Mutating an antibody Fv against a DUF3859 protein

Target, a DUF3859 domain-containing protein from Xanthomonadales: MSSIPLAAIKWHDLPASDIRIAETGISLVIAPYNEASCSYEPRVLRITNAQTISFNMTGTVSAKDLSSMEISTFTYSTAPSGRITGTIGLLPGQAGFWELSFSDAQWELTDA

Starting antibody Fv: VH: EVQLVQSGPELKKPGASVKVSCKASGYTYTFYSMNWVRQAPGQGLEWMGWIRAGSGGTTYADDFKGRFVFSLDTSVSTAYLQISSLKAEDTAVYYCERKMRNSNWGQGTLVTVSS VL: DIQVTQSPSSLSASVGDRVTITCITSTDVADLINWYQQKPGKVPKLLISGASSLQPGVPSRFSGSGSGTDFTLTISSLQPEDVATYYCLQSKYSPRTFGQGTKVEIK

In silico complex, binder last:
């Protein structure tokens, strides 16, 4: 299964779930809605081998929020190598804003 | 296609409670956020807050913290807005709204609070 | 909370006129502004998302522009069916916030 291009996704307002942060990298499930099929089509975004990872959080984020958030923004730049540097902005269940940033990372976006 | 159908108009006295329902059809709910929007007569739109179907987490705009409670019943695909201790100033049309690819609005529920 | 200020609060124009409505936010919201149209007695309708992305079925005379804090909705040639109140909404931060609305009428 080849990776879906990041540009193929309209990131704003997407549901995000199963958010995992570990030494192997960051992963999350997004659920784009397909109007024609009237259904969600889950995709897994994986960010691996980043040079840096950082968090900037305002407001409260609970452990429960890691199971279900909403993407507000995803901004990134692509290096000639195909690696990316960027920030994912997430809206937690309580009021707040969580920014997850990474530099010079490998990435993959596949069907779930 | 997604439809949001809200419960009918309510006439209430000050101090009472009301529960507005918003039933959605045409999809599964586990990943949706439901927004609530108020419009007082002759006034603009006010974003009240939202509830996330997956976590059940809620966010309320400042003016709606306290007497306004969002809830979900996923077994019947329905979101609810409950308003307690009703005041005359709560008279308004209340909309549920979900944004997926397109914005889907319920038809609105007029709540009138009058002595 | 993010302040969103629309101007003008109302306007009256002739059929065929170019109409411009502005929306200014108190902080940078990138391009995450939506524009809604509410015709008298109707539910609101999303016209533009992401500051400039026209929703399916919306006439091409509508356009949106801007980023950061300053945003504009333009109707290139006002039509009778465009009589409505228009709202912008910032959707980057929670709580989301509407502008106060702009009522558009025909002279």
């Amino acid at each position: 299964m080849s990776s879906i291009p990041l540009a193929a996704i309209k990131w704003h307002d997407l549901p995000a779930s199963d958010i995992r942060i570990a030494e192997t990298g960051i992963s999350l499930v997004i659920a784009p809605y397909n109007e024609a099929s009237c259904s969600y089509e889950p995709r897994v975004l994986r960010i691996t081998n980043a040079q840096t990872i950082s968090f900037n959080m305002t407001g409260t984020v609970s452990a429960k929020d890691l199971s279900s958030m909403e993407i507000s923004t995803f901004t990134y730049s692509t290096a000639p190598s195909g690696r990316i540097t960027g920030t994912i902005g997430l809206l937690p269940g309580q009021a707040g804003f969580w920014e997850l940033s990474f530099s010079d990372a490998q990435w993959e976006l596949t069907d779930a | 296609e997604v439809q949001l159908v809200q419960s009918g108009p309510e006439l209430k006295k000050p101090g009472a409670s009301v529960k507005v329902s918003c039933k959605a059809s045409g999809y599964t709910y586990t990943f949706y956020s439901m927004n609530w929007v108020r419009q007082a007569p002759g006034q603009g739109l006010e974003w009240m807050g939202w509830i996330r179907a997956g976590s059940g987490g809620t966010t309320y705009a400042d003016d709606f913290k306290g007497r306004f409670v969002f809830s979900l019943d996923t077994s019947v695909s329905t979101a609810y807005l409950q308003i307690s201790s009703l005041k005359a100033e709560d008279t308004a049309v209340y909309y549920c709204e979900r944004k997926m690819r397109n914005s889907n609005w319920g038809q609105g529920t007029l709540v009138t609070v009058s002595s | 909370d993010i302040q969103v200020t629309q101007s003008p609060s109302s306007l009256s124009a002739s059929v065929g006129d170019r109409v411009t409505i502005t929306c200014i936010t108190s902080t940078d919201v990138a391009d995450l502004i939506n524009w809604y149209q509410q015709k008298p007695g109707k539910v609101p309708k999303l016209l533009i998302s992401g500051a400039s992305s026209l929703q399916p079925g919306v006439p091409s005379r509508f356009s949106g522009s801007g980023s950061g804090t300053d945003f504009t909705l333009t109707i290139s040639s006002l039509q009778p069916e465009d009589v409505a109140t228009y709202y912008c909404l910032q959707s980057k931060y929670s709580p989301r916030t509407f502008g106060q609305g702009t009522k558009v009428e025909i002279k």

The site spans target strands (Asp13, Pro15, Glu70, Ser72, Leu91, Phe97), loops (His12, Tyr33 to Tyr40, Pro92 to Ala95) and a helical stretch around Lys64. Binder residues are marked HC or LC for heavy or light chain, numbered sequentially along each; unmarked residues are the target's. All structures and binding outcomes are computed by a model, not measured. Each design is made from the baseline, the best so far, and compared with it.

1. Is the binder predicted to bind better with alanine in place of HC Met100? Result: No, about the same, and the baseline stays. Methionine in this CDR-H3 position rests against Tyr33, whereas alanine makes no lasting contact. HC Val2 picks up Tyr33, which may compensate. HC Asn102 replaces HC Arg101 against Glu35, and LC Arg96 loses its salt bridge to Glu70.

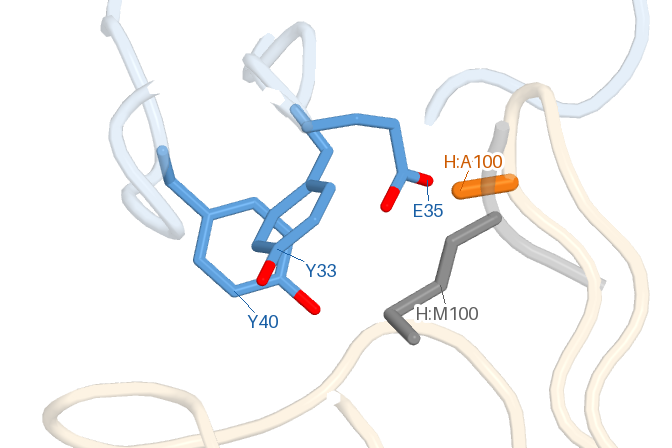
Alanine in place of HC Met100 near Tyr33, Glu35 and Tyr40, with the old side chain gray, the new one orange and target residues blue. Throughout, dashed lines are the polar contacts of just the one model drawn; the text follows the consensus of the predictions, so the two can differ.

2. What happens to predicted affinity with glutamate in place of HC Arg52? Result: It falls sharply, and the mutation is dropped. This CDR-H2 arginine hydrogen-bonds to the backbone of Pro92. The variant cannot be placed reliably, but glutamate cannot donate that bond, and its charge probably suits a surface bearing Glu70 poorly.

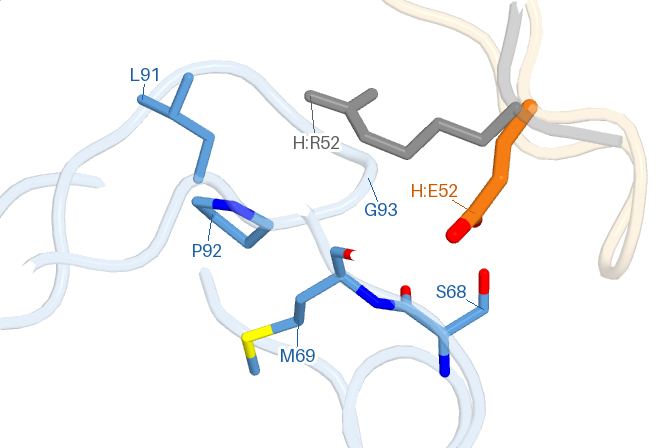
Glutamate in place of HC Arg52, laid onto the earlier pose, near Ser68, Met69 and Pro92.

3. With asparagine in place of HC Gly26, alanine in place of HC Ser55 and arginine in place of LC Leu32, which way does predicted binding move? Result: Steeply downward, so none is kept. In the baseline, the glycine grazes Tyr33, the serine lies against Lys64 and bonds to it through its backbone, and the leucine meets His12. A long, charged arginine may fit badly there, but no dependable pose emerges and the three effects cannot be separated.

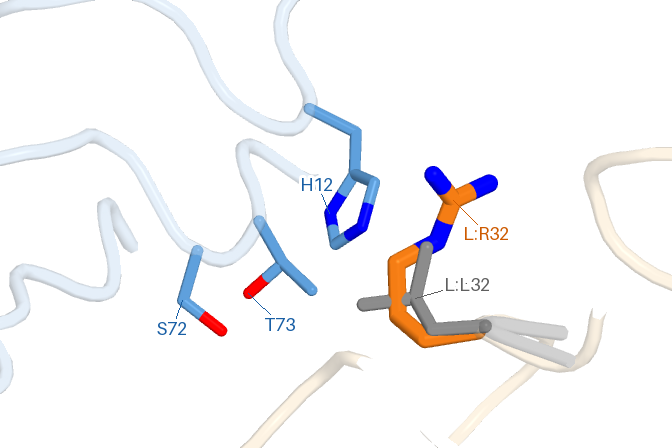
Arginine in place of LC Leu32, with His12, Ser72 and Thr73.

4. Are phenylalanine in place of HC Tyr32, asparagine in place of HC Thr59 and aspartate in place of LC Ser94 tolerated? Result: No, predicted affinity is lost, and the baseline stands. The tyrosine contacts Tyr40, the threonine bonds to the Gly93 backbone and touches Ala95, and the serine brushes Leu91. A charge beside that leucine could be costly, though the variant's pose is too uncertain to say.

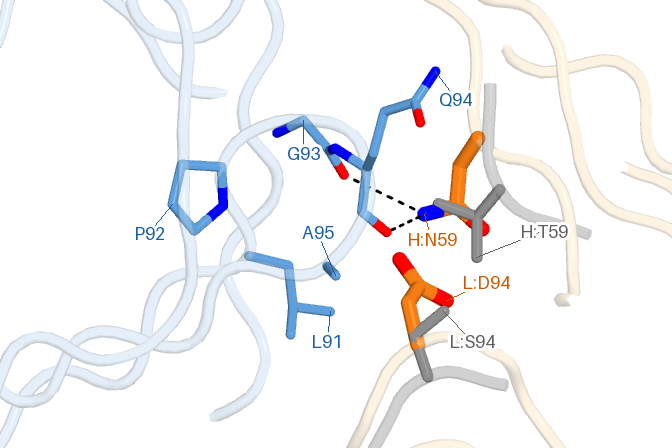
Asparagine in place of HC Thr59 and aspartate in place of LC Ser94, with Leu91 through Ala95.

5. Which is predicted to bind more strongly, the baseline or a design with serine in place of HC Thr28, leucine in place of LC Ser91 and aspartate in place of LC Lys92? Result: The baseline, by far, and it stays. The threonine only skims Tyr40. In CDR-L3, the serine hydrogen-bonds to His12, which a leucine side chain cannot do, and the lysine lies across Thr73 and Phe97 with its backbone bonded to Ser72. Either CDR-L3 mutation could matter, but there is no trustworthy new pose to inspect.

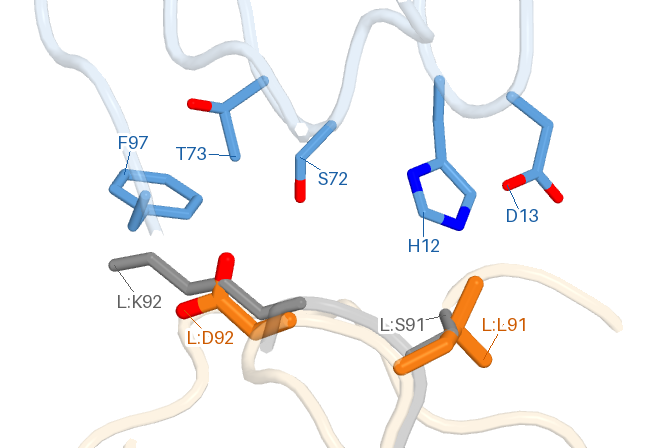
Aspartate in place of LC Lys92 and leucine in place of LC Ser91, laid onto the earlier pose, near His12, Ser72, Thr73 and Phe97.

6. How would modelled binding shift with leucine in place of HC Phe31? Result: It would strengthen, and this becomes the baseline. Phenylalanine hardly reaches Tyr40, while the smaller, branched leucine settles against both Pro15 and Tyr40, apparently a better fit to those rings. HC Arg52 also trades Pro92 for hydrogen bonds to Ser68 and the Met69 backbone, plus contact with Glu70. HC Arg101 leaves Glu35.

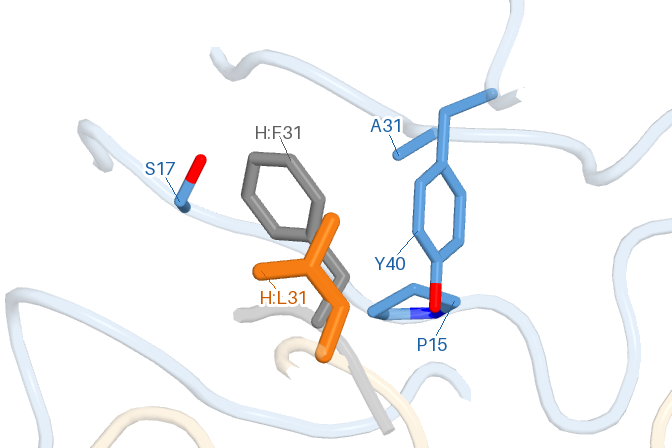
Leucine in place of HC Phe31, with Pro15, Ala31 and Tyr40.

7. Is binding predicted to be better with phenylalanine in place of HC Tyr29 and threonine in place of HC Leu31? Result: No, worse, and both are dropped. HC position 29 gives up a marginal touch on Tyr40. Threonine keeps Tyr40 but loses Pro15, and HC Arg52 loses its bonds to Ser68 and Met69. The shorter, more polar threonine may cover this patch less well, although it is not tested alone.

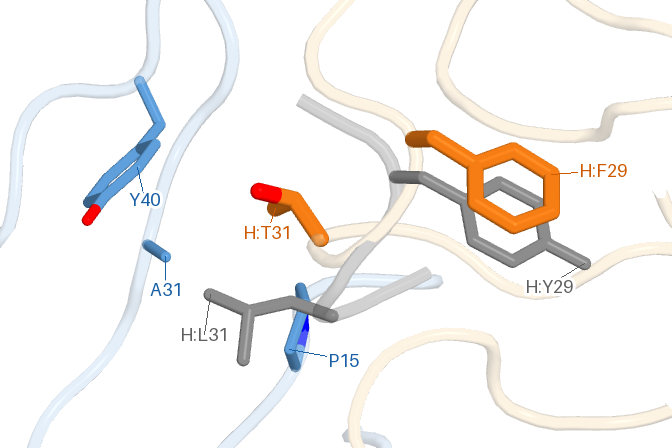
Threonine in place of HC Leu31 and phenylalanine in place of HC Tyr29, with Pro15, Ala31 and Tyr40.

8. What happens to computed affinity with tyrosine in place of HC Trp50, asparagine in place of HC Thr59 and tyrosine in place of LC Leu32? Result: It drops heavily, and the baseline holds. The tryptophan covers Glu70 and Leu91 and bonds to the Gly93 backbone, the threonine grips the backbone at Gly93 and Ala95, and the leucine meets His12. A smaller ring at HC 50 or extra bulk at LC 32 might disturb this fit, but the model finds no convincing pose.

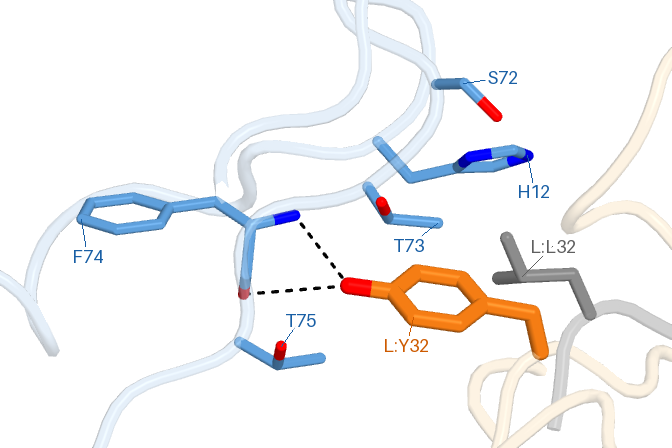
Tyrosine in place of LC Leu32, with His12, Ser72 and Thr73.

9. With only phenylalanine in place of HC Tyr32, which way does predicted binding move? Result: Downward, so tyrosine stays. Tyrosine touches Pro15, Tyr33 and Tyr40, and phenylalanine retains only Tyr40. HC Leu31 also loses Pro15, HC Arg52 its salt bridge to Glu70, and HC Thr59 its backbone pairing with Gly93. With these neighbors, removing the hydroxyl seems to shift how the binder sits.

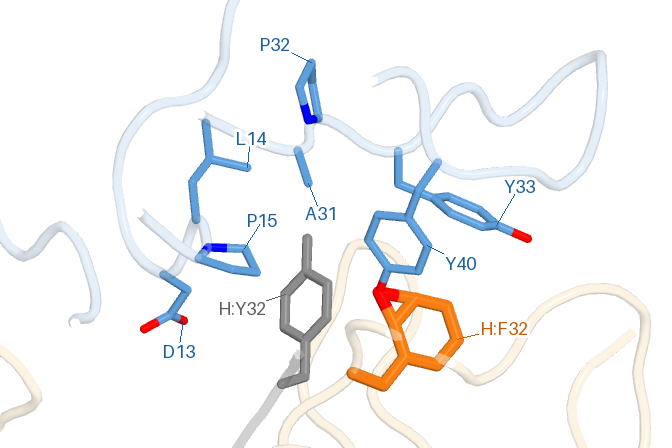
Phenylalanine in place of HC Tyr32, with Pro15, Tyr33 and Tyr40.

10. Is phenylalanine in place of LC Tyr93 tolerated? Result: Yes, with predicted affinity about unchanged, so the baseline remains. Either ring lies against Phe97, suggesting that the ring makes this contact and the hydroxyl adds little.

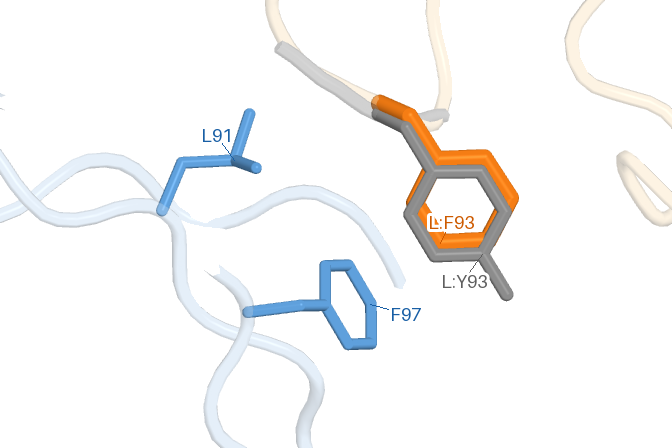
Phenylalanine in place of LC Tyr93, with Leu91 and Phe97.

11. Which is predicted to bind more strongly, the baseline or a design with alanine in place of HC Met100, histidine in place of HC Arg101 and phenylalanine in place of LC Tyr93? Result: The variant, and all three mutations carry forward. Arginine sits close to the like charge of Lys10, whereas histidine nestles against Tyr33 and Tyr40 and hydrogen-bonds to the latter. Alanine touches Tyr40 where methionine touched Tyr33, and phenylalanine keeps Phe97, while CDR-H1 gives up some contact with both tyrosines. Histidine is the likeliest contributor, since each of the others made little difference alone.

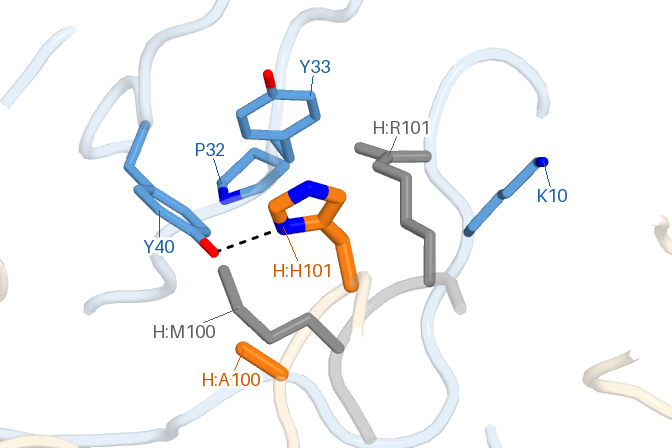
Histidine in place of HC Arg101 and alanine in place of HC Met100, with Lys10, Tyr33 and Tyr40.

12. How would modelled binding shift with arginine in place of HC His101? Result: It would weaken greatly, so histidine stays. Arginine forms a salt bridge to Glu35 and a hydrogen bond to the Tyr33 backbone, but forfeits the packing on both tyrosines and the bond to Tyr40. This reversal isolates the position and suggests that a compact polar ring is worth more here than an ion pair.

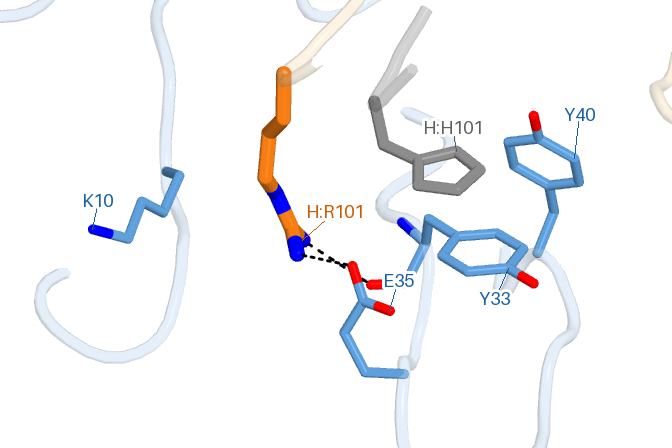
Arginine in place of HC His101, with Tyr33, Glu35 and Tyr40.

13. Is binding predicted to be better with phenylalanine in place of HC Tyr32 and valine in place of LC Leu32? Result: Yes, better, and both join the baseline. Phenylalanine keeps Pro15 and adds Tyr40. Valine only grazes His12, Ser72 and Thr73, where leucine pressed on His12 and Thr73, and HC Arg52 gains packing against Ser68. The same phenylalanine did worse in design 9, so its effect may depend on the altered CDR-H3, or valine may ease crowding enough to outweigh it. Neither can be credited alone.

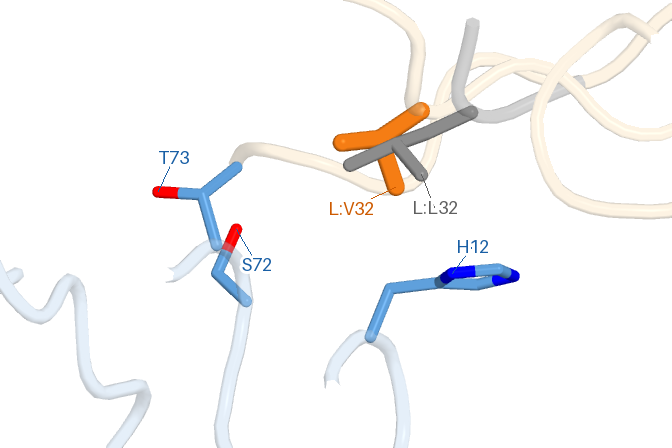
Valine in place of LC Leu32, with His12, Ser72 and Thr73.

14. What happens to predicted affinity with histidine in place of HC Arg52? Result: It falls a long way, and arginine is retained. Arginine now hydrogen-bonds to Ser68 and the backbone of Ser68 and Met69, touches Gly93 and forms a salt bridge to Glu70. Histidine merely rests on Ser68, while HC Leu31 loses Pro15 and LC Lys92 loses Thr73. Like glutamate, it probably lacks the reach and positive charge this position needs.

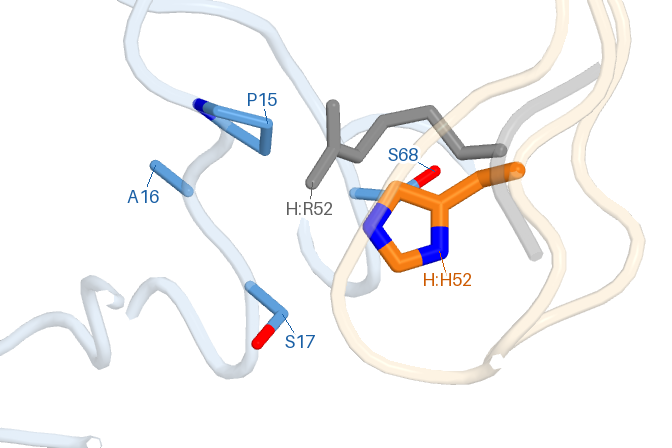
Histidine in place of HC Arg52, the old binder laid onto the new pose, with Pro15, Ser17 and Ser68.

15. With serine in place of HC Gly57, arginine in place of HC Lys99 and phenylalanine in place of LC Arg96, which way does predicted binding move? Result: Neither way appreciably, and the baseline is kept. Serine bonds to Asp65 and lies against Gly93, both of which glycine only skims. Phenylalanine meets Leu91 but gives up the salt bridges to Asp13 and Glu70. The new HC arginine pairs with both acids, where lysine paired only with Asp13, and so may be taking over that role.

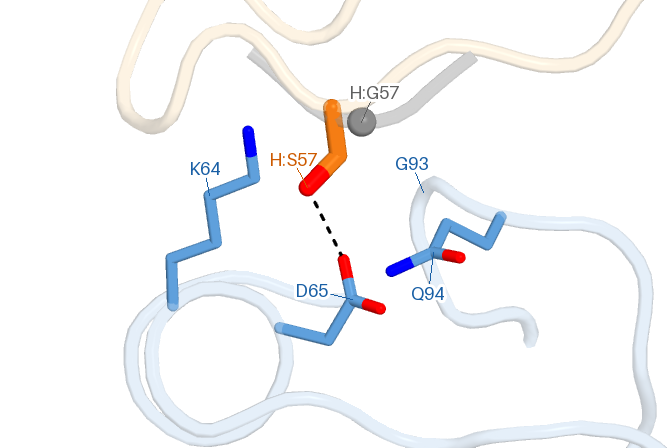
Serine in place of HC Gly57, with Lys64, Asp65 and Gly93.

16. Are serine in place of HC Gly57 and phenylalanine in place of LC Arg96 tolerated by themselves? Result: No, much predicted affinity is lost, and neither is kept. Both make the same contacts as in design 15, but HC His101 loses its Tyr33 packing and Tyr40 bond. The two designs differ only at HC 99, so arginine there accounts for the gap. Lysine also reaches Glu70 here, yet seems a poorer substitute for the missing LC arginine, perhaps because its small charged tip serves two acids less well.

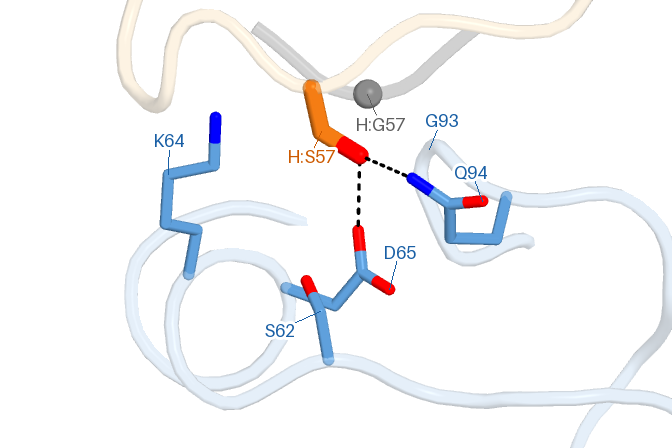
Serine in place of HC Gly57, with Ser62, Lys64, Asp65 and Gly93.

The best overall is design 13, which has a confidently modelled interface and is predicted to bind far better than the start. Its changes are HC Leu31, Phe32, Ala100 and His101, and LC Val32 and Phe93.

Final sequence: VH: EVQLVQSGPELKKPGASVKVSCKASGYTYTLFSMNWVRQAPGQGLEWMGWIRAGSGGTTYADDFKGRFVFSLDTSVSTAYLQISSLKAEDTAVYYCERKAHNSNWGQGTLVTVSS VL: DIQVTQSPSSLSASVGDRVTITCITSTDVADVINWYQQKPGKVPKLLISGASSLQPGVPSRFSGSGSGTDFTLTISSLQPEDVATYYCLQSKFSPRTFGQGTKVEIK

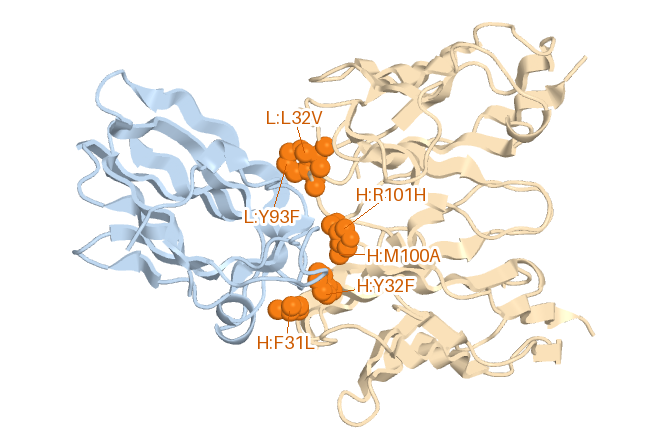
The final complex, with the target pale blue, the binder pale orange and side chains that differ from the start as orange spheres.

The predictions favor positive charge facing Asp13 and Glu70: arginine at HC 52, which also bonds to Ser68 and Met69, along with HC Lys99 and LC Arg96. Around Pro15, Tyr33 and Tyr40, they favor leucine at HC 31 and histidine at HC 101, with an aromatic ring at HC 32 whose best form seems to depend on the other mutations. Phe97 accepts either tyrosine or phenylalanine at LC 93. HC Trp50 and Thr59 hold the Leu91 to Ala95 stretch and LC Lys92 holds Ser72 and Thr73, though these are only ever changed in combination.

The predictions disfavor glutamate or histidine at HC 52, arginine at HC 101, and removing LC Arg96 without an arginine at HC 99 to compensate. More tentatively, they argue against asparagine at HC 59 and large side chains at LC 32, which appear only in combinations that fare worse.